Substitutions in a nanobody against a 4-fold beta flower domain-containing protein

The starting design is a 123-residue nanobody that sits, mainly through CDR3, on a 4-fold beta flower domain-containing protein from the Bacteroidota/Chlorobiota group. All structures and binding outcomes here are computed, and none has been measured. Numbering is sequential along each chain.

Target: MSRYEIRGQELYDQHRRKIATTRGQAIYDSENQRVAFIRGDDLFDTEERRMATLRGSDIYDAESIKVGSLSDVQDAIKGAAVGVMDVALWYCFVR

Starting nanobody: QVQLVETGGGLVQAGGSLRLSCAASGSLSRFFIVGWFRQAPGKEREFVATINRNYDSTYYADSVKGRFTISRDNGKNMVYLQMHSLKPEDTAIYYCAASKINVEPSAEWYNYWGQGTQVTVSS

Predicted structure:
Amino acid sequence: MSRYEIRGQELYDQHRRKIATTRGQAIYDSENQRVAFIRGDDLFDTEERRMATLRGSDIYDAESIKVGSLSDVQDAIKGAAVGVMDVALWYCFVR
Amino acid sequence: QVQLVETGGGLVQAGGSLRLSCAASGSLSRFFIVGWFRQAPGKEREFVATINRNYDSTYYADSVKGRFTISRDNGKNMVYLQMHSLKPEDTAIYYCAASKINVEPSAEWYNYWGQGTQVTVSS
Repeated sequence: MSRYEIRGQELYDQHRRKIATTRGQAIYDSENQRVAFIRGDDLFDTEERRMATLRGSDIYDAESIKVGSLSDVQDAIKGAAVGVMDVALWYCFVR
Repeated sequence: QVQLVETGGGLVQAGGSLRLSCAASGSLSRFFIVGWFRQAPGKEREFVATINRNYDSTYYADSVKGRFTISRDNGKNMVYLQMHSLKPEDTAIYYCAASKINVEPSAEWYNYWGQGTQVTVSS
């Protein structure tokens, strides 16, 4: 397997190592430290600064520059759906 | 908490080379992205170079491309900046920085910082 994979609330890298988990709207790293969260269609860091947003199928960074799409997320991550949490995991750990 | 400590700074003549090192007190592999920033007197801290956890993505500021090389050794908990063809304009305090997640190459997004090491390039 050469792709990232989401299984349940866990993100695995290309070497089958768990690199992130999600609980509610929060994202935790492999050390179980909260590193980001989603709210609405937006991804925030722990200081509540907006890092990215999903609009339709397009993903924009904090400067409103398109950085990808849902198809990029689904191509990179086996098991990814069309939600902002999938985008957030892609942005934080894959992109 | 993880500490980052830079070493290898000093005085060098223009055209010379230096290698900066950054030691992490804990596991470096917990950081998705690590990098180098620098701050010259009277200027804002600026991005120099970054490298991701898997070593397969590096970014460089235009002013250093082709002259500087960032590298990372997760097993030794070290980050390096190899600097060649140094210019007086490279004179600055160089800082090692890290983030647990992917962020834009701007100082405001990084949460882990060293205390810096001085590089002075004389003409």

The binder's Ile101 rests on a hydrophobic patch formed by target Val35, Met51, Cys92 and Phe93, while its Phe32 and Trp109 cover the edges. Charged target residues surround the patch, including Asp29, Glu31, Arg49 and Asp61. Each variant is made from the template, meaning the best design so far.

The first variant carries p.Lys100Asn and p.Asn102Ile in CDR3. Lys100 forms a salt bridge with target Asp29, hydrogen-bonds to Gln33 and leans on Val35, while Asn102 bonds to the backbone of target Cys92 and Arg95. Predicted binding with this pair worsens sharply. No reliable pose emerges, so the lost salt bridge is only a plausible cause.

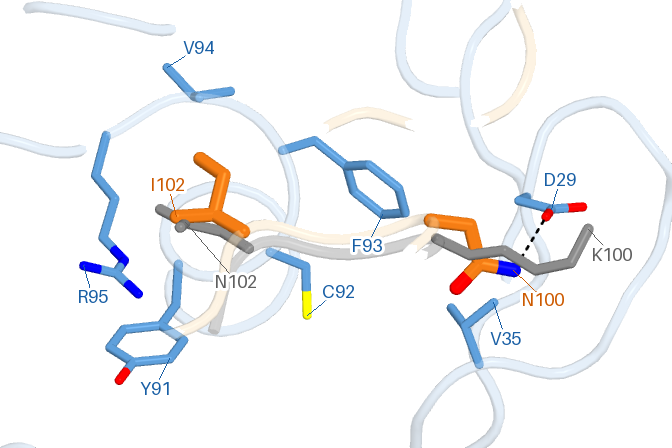
Binder p.Asn102Ile and p.Lys100Asn, with old side chains gray, new ones orange, and target residues including Asp29 and Cys92 blue. Dashes in these pictures mark polar contacts in a single prediction; the text goes by what most predictions agree on, which may be fewer bonds.

The next combines p.Lys100Ser with p.Ile101Met, replacing the same lysine and the isoleucine on the hydrophobic patch. With both in place, the binder is predicted to fall far short of the template. It cannot be placed with confidence, and either lost charge or altered packing could be responsible.

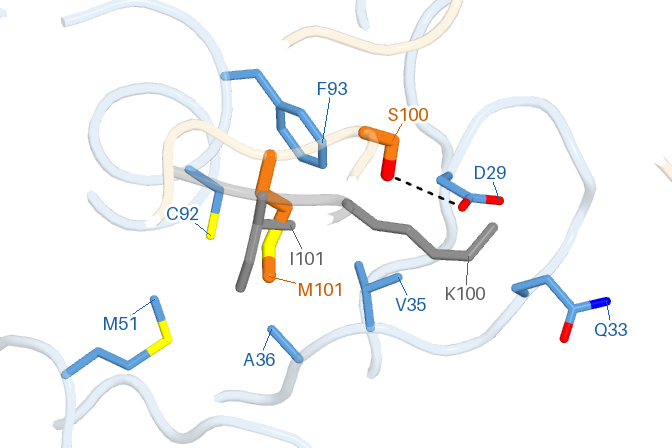
Binder p.Ile101Met and p.Lys100Ser near target Asp29, Val35, Met51 and Phe93.

Now take p.Tyr55Arg, p.Asn102Leu and p.Glu104Asn. Tyr55 in CDR2 has no stable contact, Asn102 lies against target Cys92, and Glu104 sits near the target's like-charged Asp61 and Glu63. It would seem that these leave predicted affinity higher, and this variant becomes the template. Leu102 keeps the backbone bond to Cys92 and packs along the target's helix end, from Cys92 through Arg95. Asn104 hydrogen-bonds to target Asp61 and Tyr91, while Arg55 finds no partner. Binder Phe32 and Trp109 also gain target Ile19 and Ala62, respectively. Better burial and relieved repulsion probably help, though their shares cannot be separated.

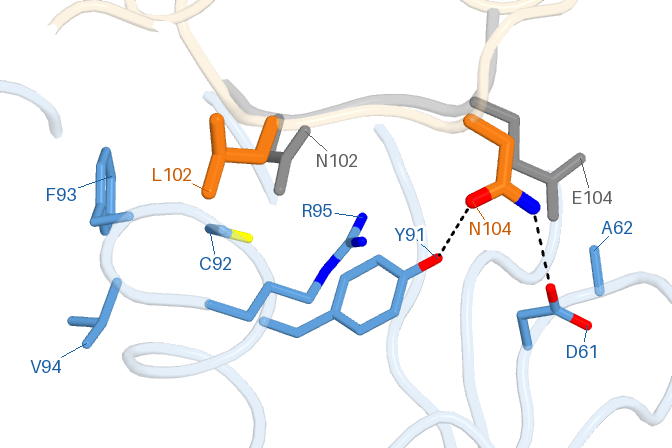
Binder p.Asn102Leu and p.Glu104Asn beside target Asp61 and Tyr91 through Arg95.

Another variant pairs p.Phe32Ala with p.Ile101Met. Phe32 in CDR1 covers target Ile19 and Phe93, adjoining the patch under binder Ile101. Here the substitutions lower modelled binding. Ala32 only grazes target Cys92, Met101 misses target Phe93, and the binder's Asn104 loses its hydrogen bonds. Reduced cover over Phe93 is a likely cost.

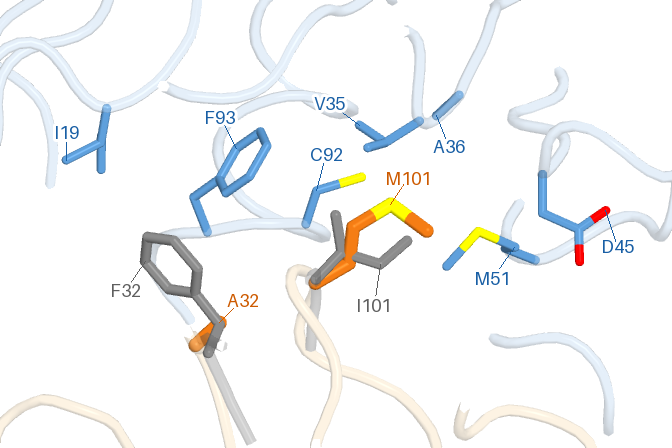
Binder p.Ile101Met and p.Phe32Ala with target Ile19, Val35, Met51 and Phe93.

Consider p.Arg53Val, p.Glu108Tyr and p.Trp109Met. Arg53 in CDR2 brushes target Asp13 and Ile19, Glu108 makes a backbone hydrogen bond to target Arg49, and Trp109 lies on target Arg49, Met51 and Ala62. Relative to the template, computed affinity is greatly lowered. The pose is uncertain, but methionine may be a poor replacement for the broad indole ring.

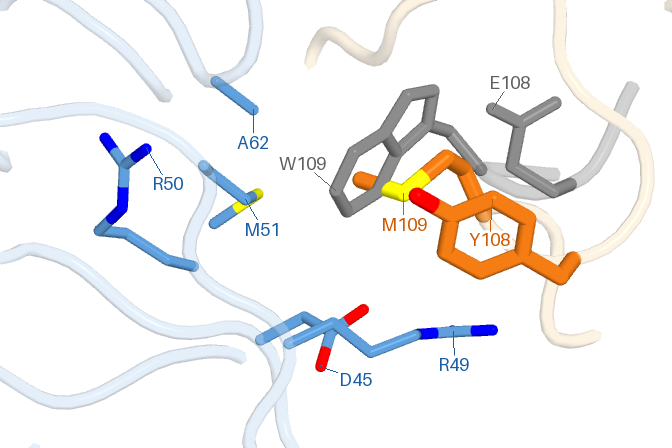
Binder p.Trp109Met and p.Glu108Tyr near target Arg49, Met51 and Ala62.

The single substitution p.Lys100Glu changes the residue that pairs with target Asp29 and touches Val35. Predicted binding with it worsens greatly, and no dependable pose remains. This isolates position 100 as important, most likely because a carboxylate facing Asp29 turns attraction into repulsion.

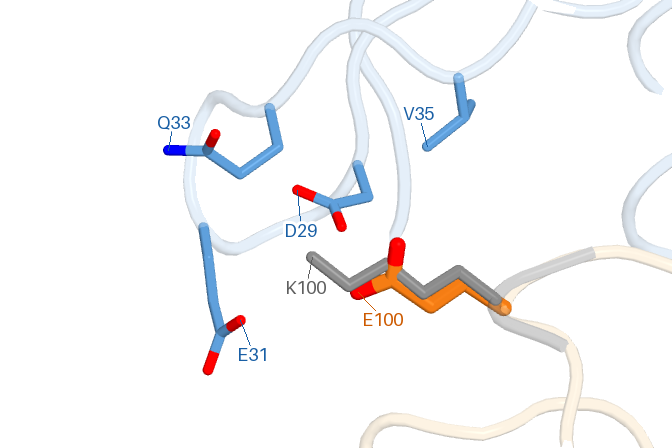
Binder p.Lys100Glu, laid onto the template's pose, beside target Asp29, Glu31, Gln33 and Val35.

In p.Leu102Ile, the leucine lying along target Cys92 through Arg95 becomes its isomer. With isoleucine in place, the binder is expected to underperform the template. The backbone bond and packing partners are unchanged, so the contacts do not explain the result. Branching closer to the backbone may fit this helix end less comfortably.

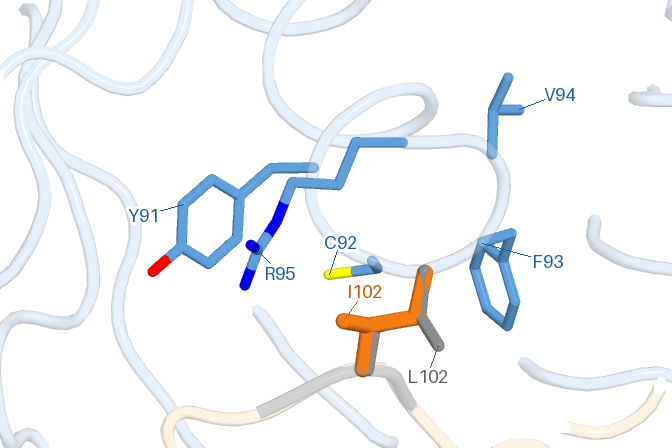
Binder p.Leu102Ile against target Tyr91 through Arg95.

Next come p.Arg53Thr, at the light contact with target Asp13 and Ile19, and p.Ile101Phe, over the central patch. The pair appears to leave predicted affinity much lower. There is no trustworthy pose to inspect, though a rigid ring may be too bulky for the space isoleucine occupies.

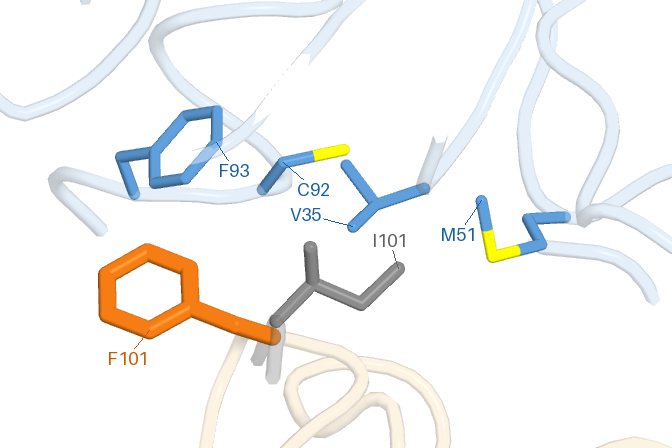
Binder p.Ile101Phe among target Val35, Met51, Cys92 and Phe93.

The substitutions p.Arg30Ile and p.Asn104Asp replace a CDR1 arginine salt-bridged to target Glu31 and the asparagine bonded to target Asp61 and Tyr91. Here they lower computed binding steeply. Ile30 merely rests on Glu31, and Asp104 gains a salt bridge to target Arg95 but sits close to Asp61. The new ion pair apparently cannot offset the lost one and the renewed repulsion.

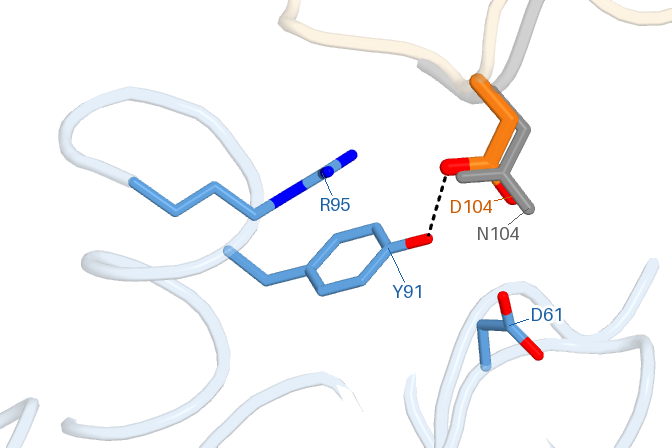
Binder p.Asn104Asp with target Asp61, Tyr91 and Arg95.

Consider p.Lys100Asn with p.Asn104Arg, which alter the partners of target Asp29 and Asp61, respectively. Against the template, predicted affinity is far lower. No convincing pose results. Removing the lysine is again a suspect, although the arginine may contribute.

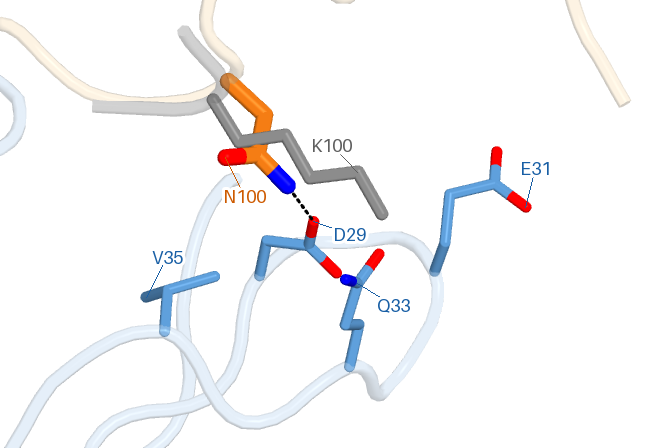
Binder p.Lys100Asn near target Asp29, Glu31, Gln33 and Val35.

Another variant joins p.Arg30Ser to p.Asn104Arg, at the contacts with target Glu31 and with target Asp61 and Tyr91. Modelled binding with these worsens markedly. Arg104 does form a salt bridge with Asp61, but Ser30 only touches Glu31. Binder Leu102 loses target Phe93 and Val94, and binder Phe32 loses target Ile19. The long arginine may gain its ion pair at the expense of packing, though the change at position 30 confounds this reading.

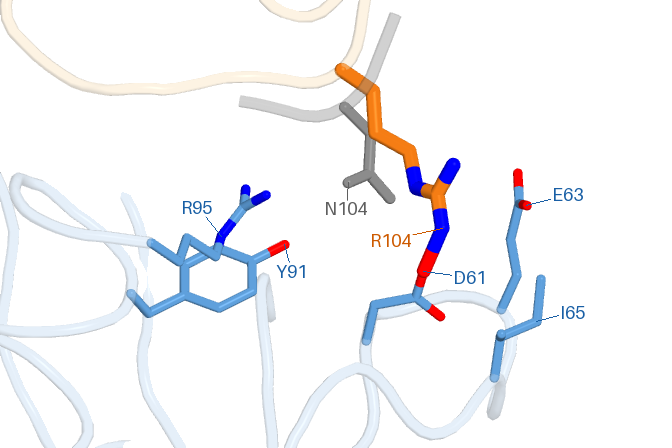
Binder p.Asn104Arg beside target Asp61, Glu63, Tyr91 and Arg95.

Together, p.Arg30Ser, p.Leu102Val and p.Asn104Gly shorten the residues that meet target Glu31, the helix end and Asp61. With all three in place, the binder is predicted to trail the template badly. Its placement is unresolved, perhaps because too much side-chain contact disappears at once.

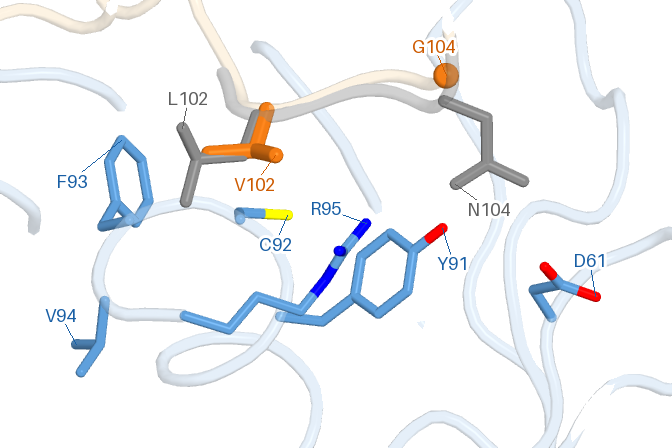
Binder p.Leu102Val and p.Asn104Gly with target Asp61 and Tyr91 through Arg95.

Then come p.Arg53Gly and p.Trp109Ile, replacing the arginine that skims target Asp13 and Ile19 and the tryptophan on target Arg49, Met51 and Ala62. They would seem to leave expected affinity far lower. No pose is secure, but isoleucine probably cannot span the surface that tryptophan covers, and glycine may loosen CDR2.

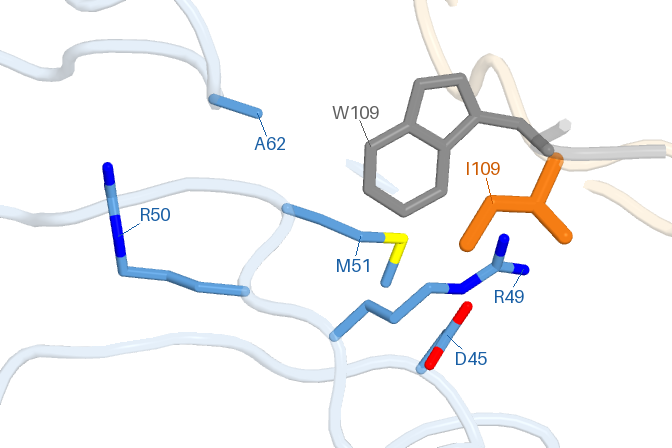
Binder p.Trp109Ile, laid onto the template's pose, near target Asp45, Arg49, Met51 and Ala62.

The pair p.Ile101Tyr and p.Trp109Glu changes side chains that both rest on target Met51. Here predicted binding drops heavily, with no well-defined pose. A bulky phenol on the central patch and a carboxylate in place of the indole could each spoil hydrophobic packing.

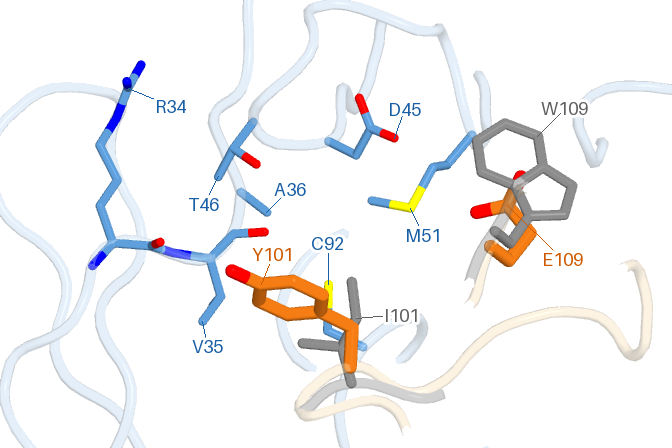
Binder p.Ile101Tyr and p.Trp109Glu, laid onto the template's pose, with target Val35, Asp45, Met51 and Cys92.

Consider p.Leu102Asn and p.Trp109Tyr, at the target's helix end and its Arg49, Met51 and Ala62 surface. Relative to the template, modelled affinity is much reduced. Asn102 keeps the backbone bond but packs only against target Cys92. Tyr109 retains Arg49 and Met51 and bonds to the backbone of target Arg50, yet loses Ala62. Binder Phe32 and Asn104 also let go of target Ile19 and Asp61, respectively. The added hydrogen bond seems a poor exchange for the lost packing.

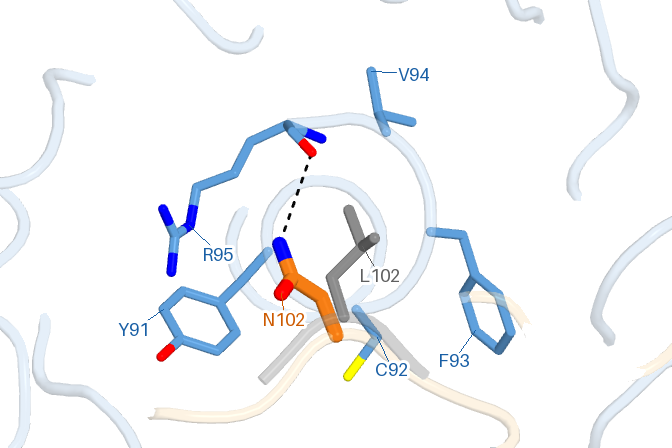
Binder p.Leu102Asn against target Tyr91 through Arg95.

The substitution p.Glu108Lys reverses the charge of a CDR3 residue that makes a backbone hydrogen bond to target Arg49. Predicted binding with it improves, and the variant becomes the template. The backbone bond persists, and elsewhere binder Arg53 gains a salt bridge to target Asp13. Lysine adds no contact of its own, so the benefit may come from a better overall charge match with this acid-rich site.

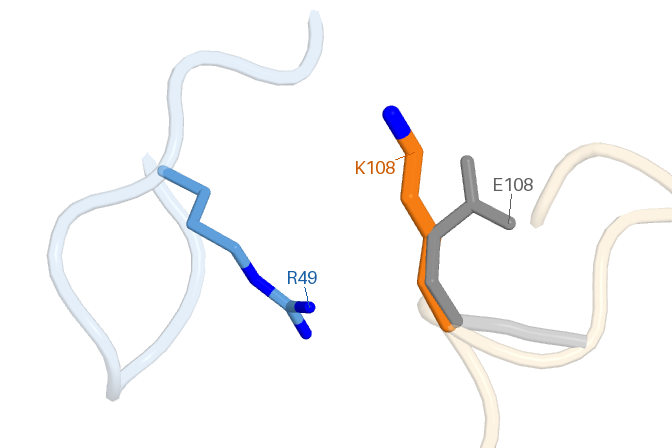
Binder p.Glu108Lys beside target Arg49.

Now take p.Ile33Thr in CDR1 and p.Tyr110Phe in CDR3, where neither original residue touches the target consistently. With both in place, the binder is predicted to outperform the template, and both are kept. The new side chains also lack stable contacts, but binder Leu102 gains a backbone hydrogen bond to target Arg95, and binder Trp109 reaches target Asp45. The effect is presumably indirect, through loop conformation, and cannot be assigned to either substitution alone.

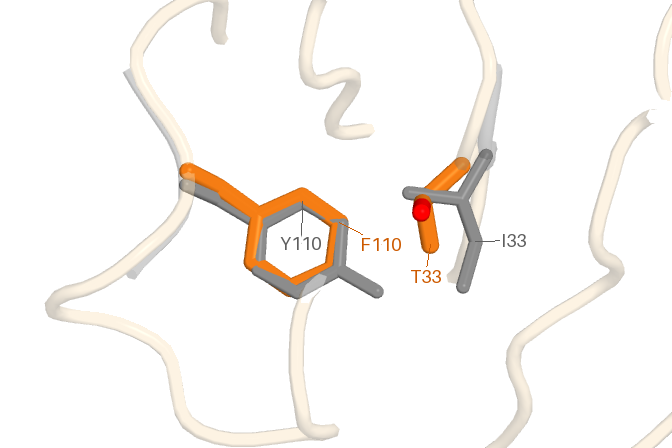
Binder p.Ile33Thr and p.Tyr110Phe, with no target residue close enough to draw.

That variant is the best overall, with predicted binding far better than the starting design's. It carries p.Ile33Thr, p.Tyr55Arg, p.Asn102Leu, p.Glu104Asn, p.Glu108Lys and p.Tyr110Phe.

Final nanobody: QVQLVETGGGLVQAGGSLRLSCAASGSLSRFFTVGWFRQAPGKEREFVATINRNRDSTYYADSVKGRFTISRDNGKNMVYLQMHSLKPEDTAIYYCAASKILVNPSAKWFNYWGQGTQVTVSS

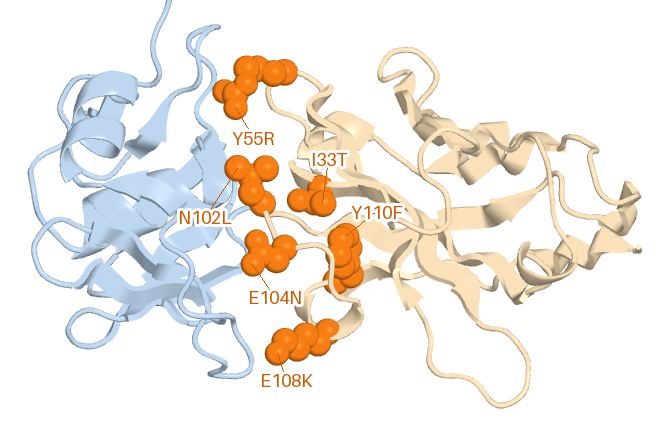
The whole final complex, with the target pale blue, the binder pale orange, and side chains that differ from the start as orange spheres.

The predictions favor a closely fitted hydrophobic center. On the binder, that means isoleucine at 101 over the central patch, leucine at 102 along the helix end with its backbone bonded to target Cys92, and the broad rings of Phe32 and Trp109 at the edges. Leucine's advantage over isoleucine rests on a single substitution, whereas the preferences at 32, 101 and 109 are inferred from combined changes.

Around that center, they favor positive binder residues facing the target's acids: Lys100 at Asp29 and Glu31 most clearly, then Arg30 at Glu31 and Arg53 at Asp13, although target Arg17 is also nearby. Binder position 104 fares best with a neutral amide bonding to target Asp61, and position 108 prefers lysine to glutamate. Binder Asn54, never varied, bonds to target Tyr4 and the backbone of Phe93 and Val94. On this evidence, the things to avoid in the binder are acids at 100 or 104, arginine at 104, aromatic rings or methionine at 101, beta-branched or polar residues at 102, and smaller side chains at 32 or 109.